Designing a minibinder for maltose O-acetyltransferase

The target is maltose O-acetyltransferase from Gammaproteobacteria, possibly a single domain of it. The site is a helical stretch near the start of the chain, where oily and aromatic side chains mingle with charged ones.

Target sequence: MMKKIKDFIQIQLRQRLLSFNVWYLNRFFGTHIDSTARISLKAKIDKRNGDGIYIGEGTYVAFGVAILAHDMCRHLKADVRIGKNCHIGCNSLILPGVTIGDSCIVAAGAVVTKDVPPNTLVAGNPAVVKKEGIQLNRLGIFPKDSLQ

Starting binder, 73 residues: NRRFSRALERKIEEADEKLDQIDDEDDEEDVEAVREFLELIKEIARESDDDDPEVDDELNKQASIILAVLRQL

Computed backbone of the complex, before any changes:
């Protein structure tokens, strides 16, 4: 098989796999994930309150992210809502009850304990605001002009 | 009832056999994508209720795509 044909098949296969994963999460855990979101197969989605997990269009959830929508220590369910065009960085942790607005970046390894306003970059443990007024395209990618 | 149809079971078995015959050093990225895809199909099959034909139908579609890719490899 020519290299160009193999590269095209690999890209199409990976995109199909990620779309299938969204279907799987919604179908089996009752999550409310937009079909255009991309969720890493290595992300951990809370099975005990999947119905309380909302992820908007164009949001990217990287590997090792944990989205927790219940507090076992207090026996409470608390929904997690993530807006549109966010980038949820790898190995970050989203605690129960958190709402993340549209166009947000959660830096890798961040622990999000409180709501994140739209257009905001947060980082650290606990996560704190590092930058405001950011604008993101699909999959949480900066527009070319905003990278200044 | 079975957890998945005989047709799905045969496709999974064929995909496993074809994957076992592939040298790990050849087409590694393509093979890894197929392995991940097949493992997800198997996990869903293990987690599904036996009497959900919609899930069985969806898994059969995905397994057929995997086999088409493997036959090109």
């Amino acid at each position: 098989m020519m290299k160009k044909i193999k590269d095209f098949i690999q890209i199409q296969l990976r995109q199909r796999l990620l779309s299938f994963n969204v279907w799987y999460l919604n179908r089996f855990f009752g999550t409310h994930i937009d079909s255009t979101a991309r969720i890493s197969l290595k992300a951990k989605i809370d099975k005990r309150n999947g119905d309380g997990i909302y992820i908007g269009e164009g949001t990217y959830v990287a590997f090792g992210v944990a989205i927790l929508a219940h507090d076992m220590c207090r026996h409470l369910k608390a929904d997690v809502r993530i807006g549109k065009n966010c980038h949820i960085g790898c190995n970050s942790l989203i605690l129960p009850g958190v709402t993340i607005g549209d166009s947000c970046i959660v830096a890798a390894g961040a622990v999000v304990t409180k709501d994140v306003p739209p257009n905001t970059l947060v980082a650290g443990n606990p996560a704190v605001v590092k930058k405001e007024g950011i604008q993101l395209n699909r999959l949480g990618i900066f527009p070319k002009d905003s990278l200044q | 009832n079975r957890r998945f149809s005989r047709a799905l079971e045969r496709k999974i078995e064929e995909a496993d056999e074809k994957l076992d015959q592939i040298d790990d050093e050849d087409d590694e990225e393509d093979v890894e994508a197929v392995r991940e895809f097949l493992e997800l199909i198997k996990e869903i099959a293990r987690e599904s209720d036996d009497d959900d034909p919609e899930v069985d139908d969806e898994l059969n579609k995905q397994a057929s795509i995997i086999l088409a890719v493997l036959r090109q490899l």

The binder's second and third helices lie against this site. All structures and effects described here are computed predictions about the interface, not measurements. Each round mutates the incumbent, the best binder so far, and is judged against it.

1. What are L40->V and E43->L together likely to do to binding? Likely diminish it. The binder's L40 rests on the target's F20, N21 and Y24, while its E43 only grazes Y24. The variant has no reliable predicted placement. Valine may be too short to fill leucine's place, though the pairing leaves the cause open.

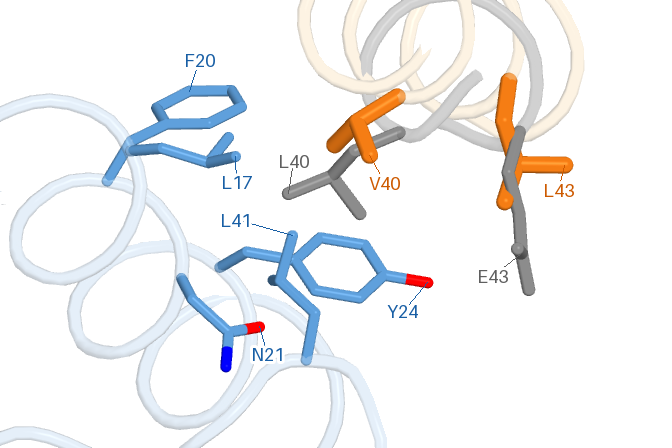
L40->V and E43->L near the target's F20, N21 and Y24, with old side chains gray, new ones orange and target residues blue. In every panel, a dashed line is a polar contact in that particular model; some don't hold up in repeat predictions, and the text doesn't count them.

2. Would you expect F37->L to loosen the binder's hold? Yes, the predicted hold loosens. The binder's F37 spreads across the target's L13, R16, L17 and F20. Leucine stays oily but may fit this patch less well, although the complex is too uncertain to show how.

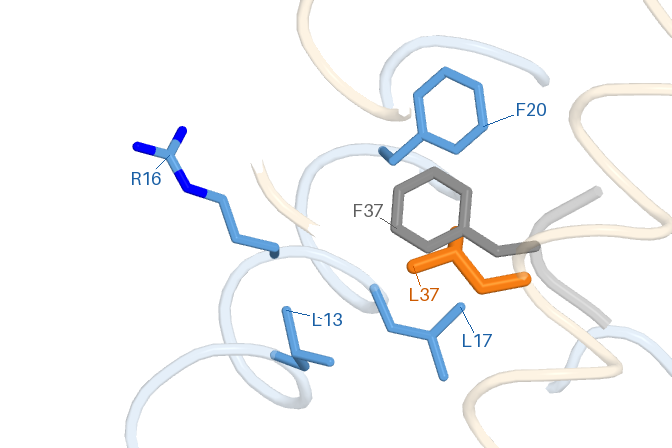
F37->L beside the target's L13, R16, L17 and F20.

3. If the incumbent acquires Q62->R, which way does binding move? Downward, most likely. Q62, on the binder's third helix, leans on the target's F20. Arginine brings a positive charge near the target's R16, so repulsion is plausible, but no trustworthy arrangement emerges to confirm it.

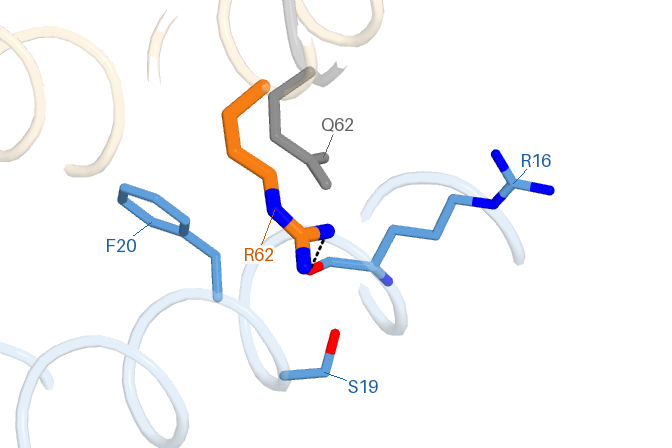
Q62->R with the target's R16, S19 and F20.

4. Would a variant with D30->V and I44->D outcompete the incumbent? No, plausibly it would lose. The binder's D30 touches the target's Q10, and its I44 sits among the target's F20, Y24 and F28. The variant's position is unresolved. Burying a charge among aromatic rings is the likelier problem, though neither mutation is tested alone.

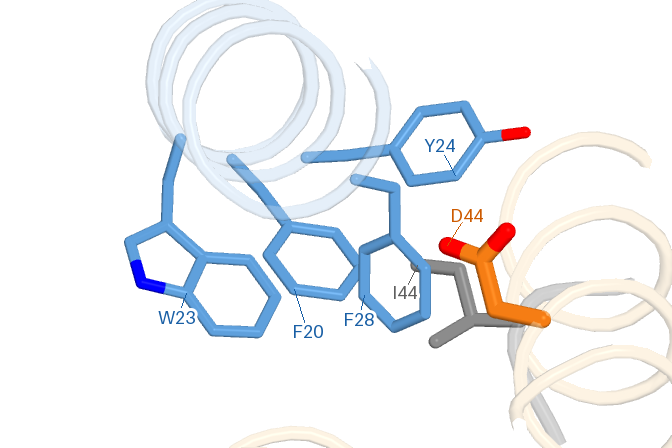
I44->D, laid onto the earlier design's pose, with the target's F20, W23, Y24 and F28.

5. What are E43->F and Q72->L likely to do to binding? Likely weaken it. The binder's E43 just brushes the target's Y24, and its Q72 has no lasting partner. Both become oily, yet the model cannot place the variant with confidence, and the contacts do not explain the loss.

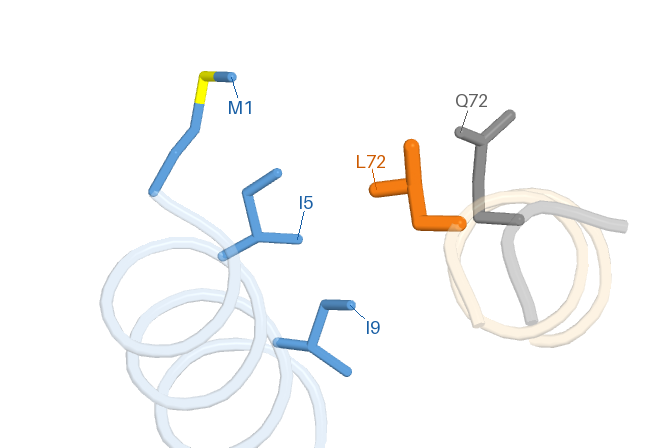
Q72->L near the target's M1, I5 and I9.

6. Would you expect I44->V with E47->I to loosen the hold? No, the predicted hold tightens greatly. The binder's V44 keeps the target's Y24 and F28 and exchanges F20 for W23. Position 47 trades a hydrogen bond to Y24 for nonpolar contact with F28. Elsewhere, the binder's I41 reaches F20 and its D30 forms a salt bridge with the target's K6. The aromatic cluster seems to suit this oilier surface, and both mutations enter the incumbent, sharing the credit.

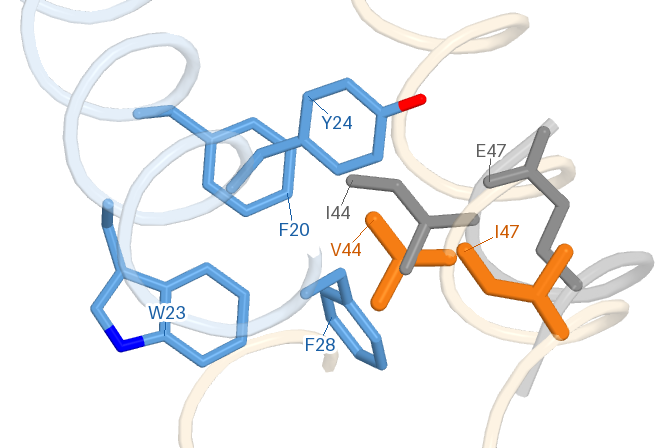
I44->V and E47->I against the target's F20, W23, Y24 and F28.

7. Suppose the incumbent acquires E43->D and E58->D: where does binding go? Sharply downward, most likely. The binder's E58 lies on the target's F20 and W23, while its E43 is at the edge of Y24. Aspartate keeps the charge but offers less carbon chain to lay against rings. That explanation is tentative, since two positions change and no dependable complex is predicted.

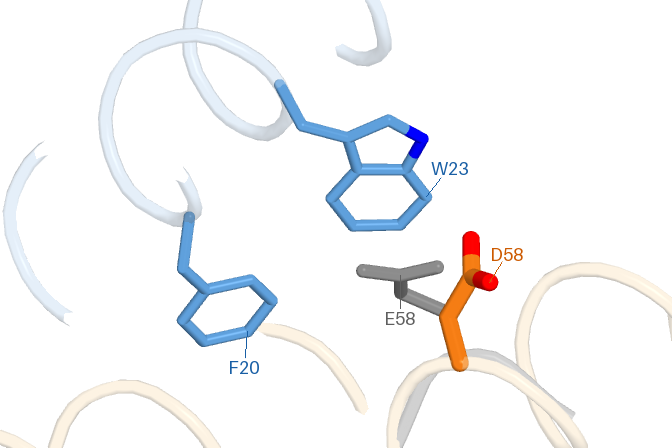
E58->D, laid onto the earlier design's pose, with the target's F20 and W23.

8. Would a variant with E58->V and Q62->N outcompete the incumbent? Yes, plausibly it would. The binder's V58 covers the target's F20 and W23 without glutamate's charge, and position 62 swaps contact with F20 for a hydrogen bond to the target's R16. The binder's V44 also regains F20, and its I47 reaches the target's F29. Either mutation could be responsible, and both carry forward.

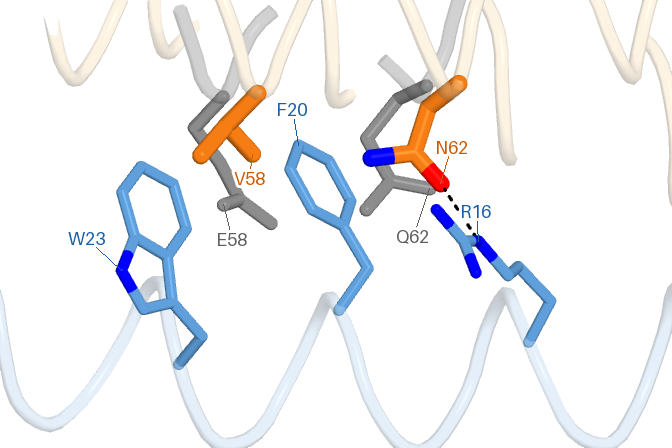
E58->V and Q62->N with the target's R16, F20 and W23.

9. What is L40->Q likely to do to binding? Likely diminish it severely. Of leucine's target partners, F20, N21 and Y24, glutamine retains only F20. The binder's I41 and E43 lose their contacts too, and gains elsewhere, including a salt bridge from its E54 to the target's R27, do not compensate. Taken with round 1, this suggests the position needs both leucine's reach and its oiliness.

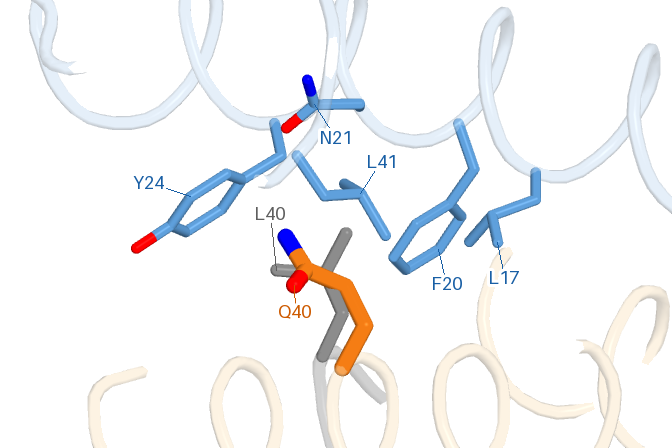
L40->Q near the target's F20, N21 and Y24.

10. Would you expect D30->T to loosen the hold? No, it is predicted to tighten. The binder's D30 hydrogen-bonds to the target's Q10, whereas threonine only skims K6, I9, Q10 and L13. The gain may be indirect: the binder's A33, N62 and V69 settle onto the target's L13, F20 and I9 respectively, although V44 leaves F20. T30 joins the incumbent.

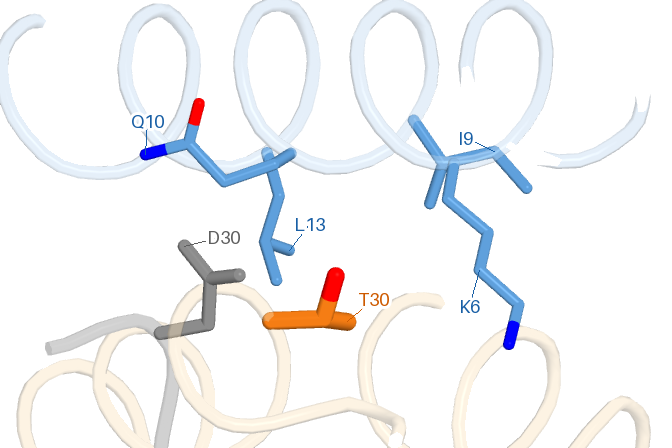
D30->T with the target's K6, I9, Q10 and L13.

11. If the incumbent takes on V58->F, which way does binding move? Downward, most likely. Phenylalanine meets the same target residues as valine, F20 and W23, and the binder's V44 even recovers F20. The contacts leave the drop unexplained, though the ring may be bulkier than the space comfortably allows.

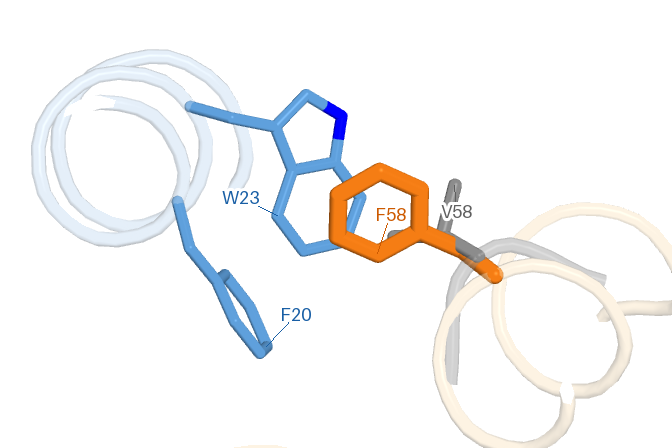
V58->F against the target's F20 and W23.

12. Would a variant with D27->S and A33->G outcompete the incumbent? No, it is expected to lose. The binder's position 27 gives up its salt bridge to the target's K6, although the binder's D24 forms one instead. Glycine lacks the methyl group that alanine sets against the target's L13, and it tends to destabilize helices. Either change could account for the decline.

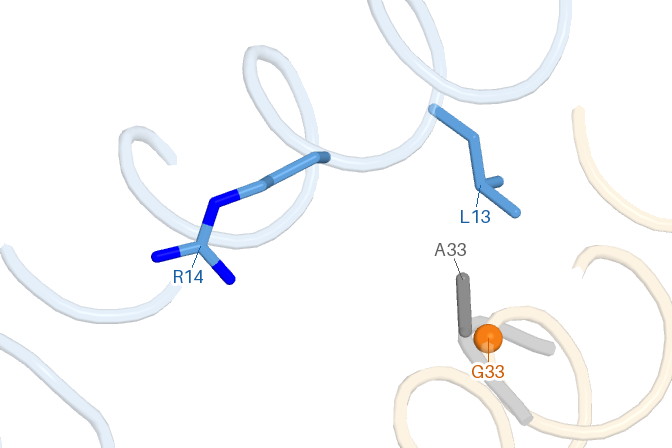
A33->G beside the target's L13 and R14.

13. What is F37->I likely to do to binding? Likely nothing much. Isoleucine retains the target's L13, L17 and F20 and loses R16, while the binder's E36 picks up L17 and its V44 picks up F20. An aromatic ring therefore appears optional here. With no clear gain, the incumbent keeps F37.

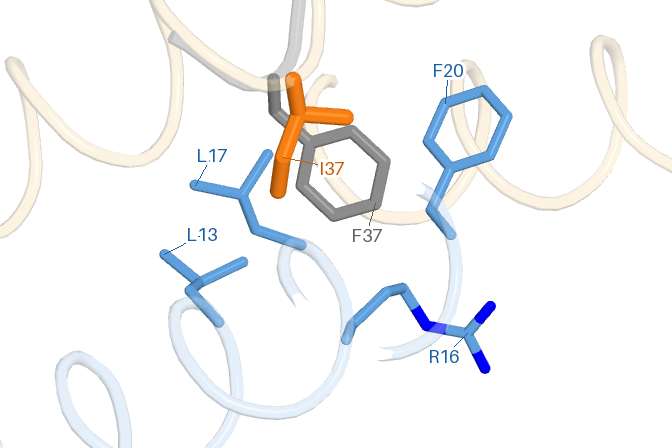
F37->I with the target's L13, R16, L17 and F20.

14. Would you expect F37->L with S48->L to loosen the hold? Yes, the modelled hold loosens greatly. The binder's L37 keeps the target's L17 and F20 but loses both L13 and R16. In the binder's loop, L48 touches the target's F28, just as serine does. Given rounds 2 and 13, reaching L13 may be what separates isoleucine from leucine, though S48->L could add to the damage.

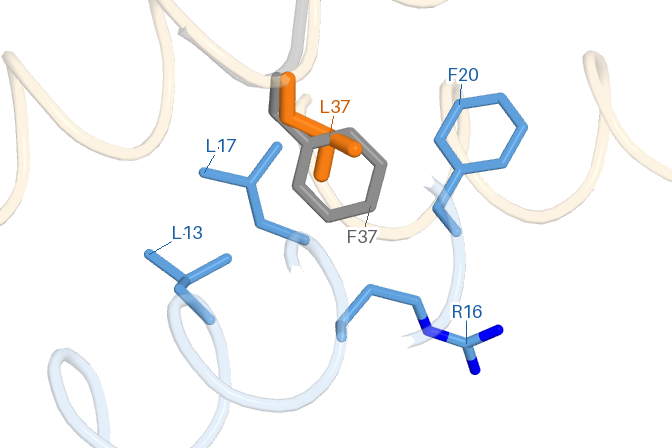
F37->L among the target's L13, R16, L17 and F20.

15. Suppose the incumbent acquires E43->L alone: where does binding go? Probably nowhere; it stays about flat. The binder's E43 now rests against the target's Y24, which leucine scarcely reaches, and the incumbent is retained. This tolerance points toward L40->V as the trouble in round 1, although the surrounding design has since changed.

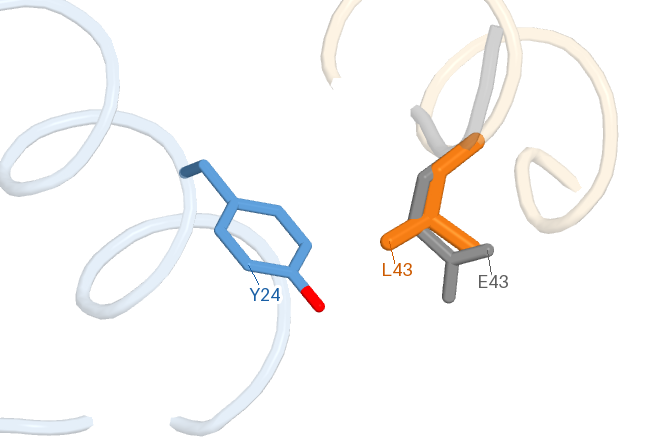
E43->L next to the target's Y24.

16. Would the D27->W variant outcompete the incumbent? No, plausibly it would lose by a wide margin. Tryptophan spreads over the target's M2, I5, K6 and I9 but sacrifices the salt bridge to K6. Farther along, the binder's E43 and V55 lose the target's Y24 and W23. The broader contact at one end apparently fails to repay these losses.

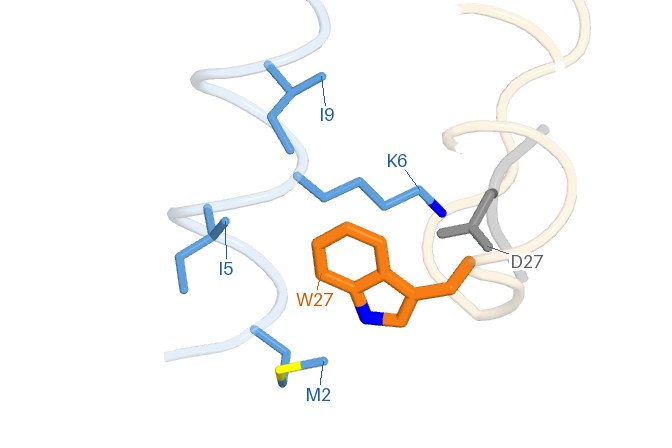
D27->W with the target's M2, I5, K6 and I9.

The best design is the incumbent from round 10, which carries D30->T, I44->V, E47->I, E58->V and Q62->N. It is predicted to bind far better than the starting design, with a confidently modelled interface.

Final binder: NRRFSRALERKIEEADEKLDQIDDEDDEETVEAVREFLELIKEVARISDDDDPEVDDVLNKNASIILAVLRQL

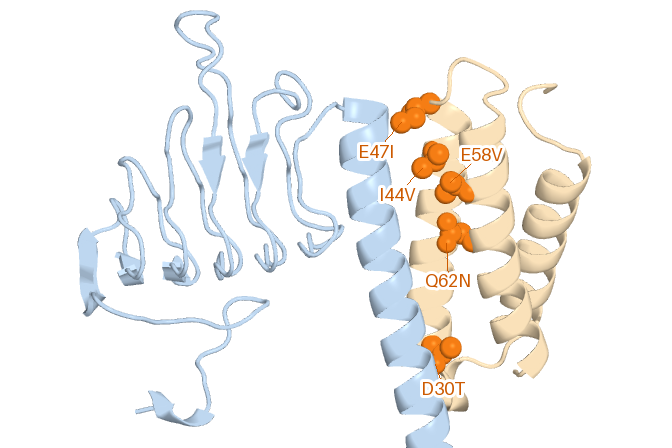
The whole final complex, with the target pale blue, the binder pale orange and side chains that differ from the start as orange spheres.

The predictions favor a binder that covers the target's F20, W23, Y24 and F28 with modestly sized oily side chains: leucine at binder position 40, valine at 44 and 58, and isoleucine at 47. Position 37 does best with phenylalanine or isoleucine, spanning the target's L13, L17 and F20. Small, neutral polar residues suit positions 30 and 62, while 43 tolerates glutamate or leucine. Around this core, the binder's acidic D27, E36 and D52 pair with the target's K6, R14 and R27.

The predictions disfavor glutamine at binder position 40, leucine at 37, arginine at 62, and large rings at 27 or 58. Evidence from paired mutations also cautions against valine at 40, aspartate at 44 or 58, and glycine at 33.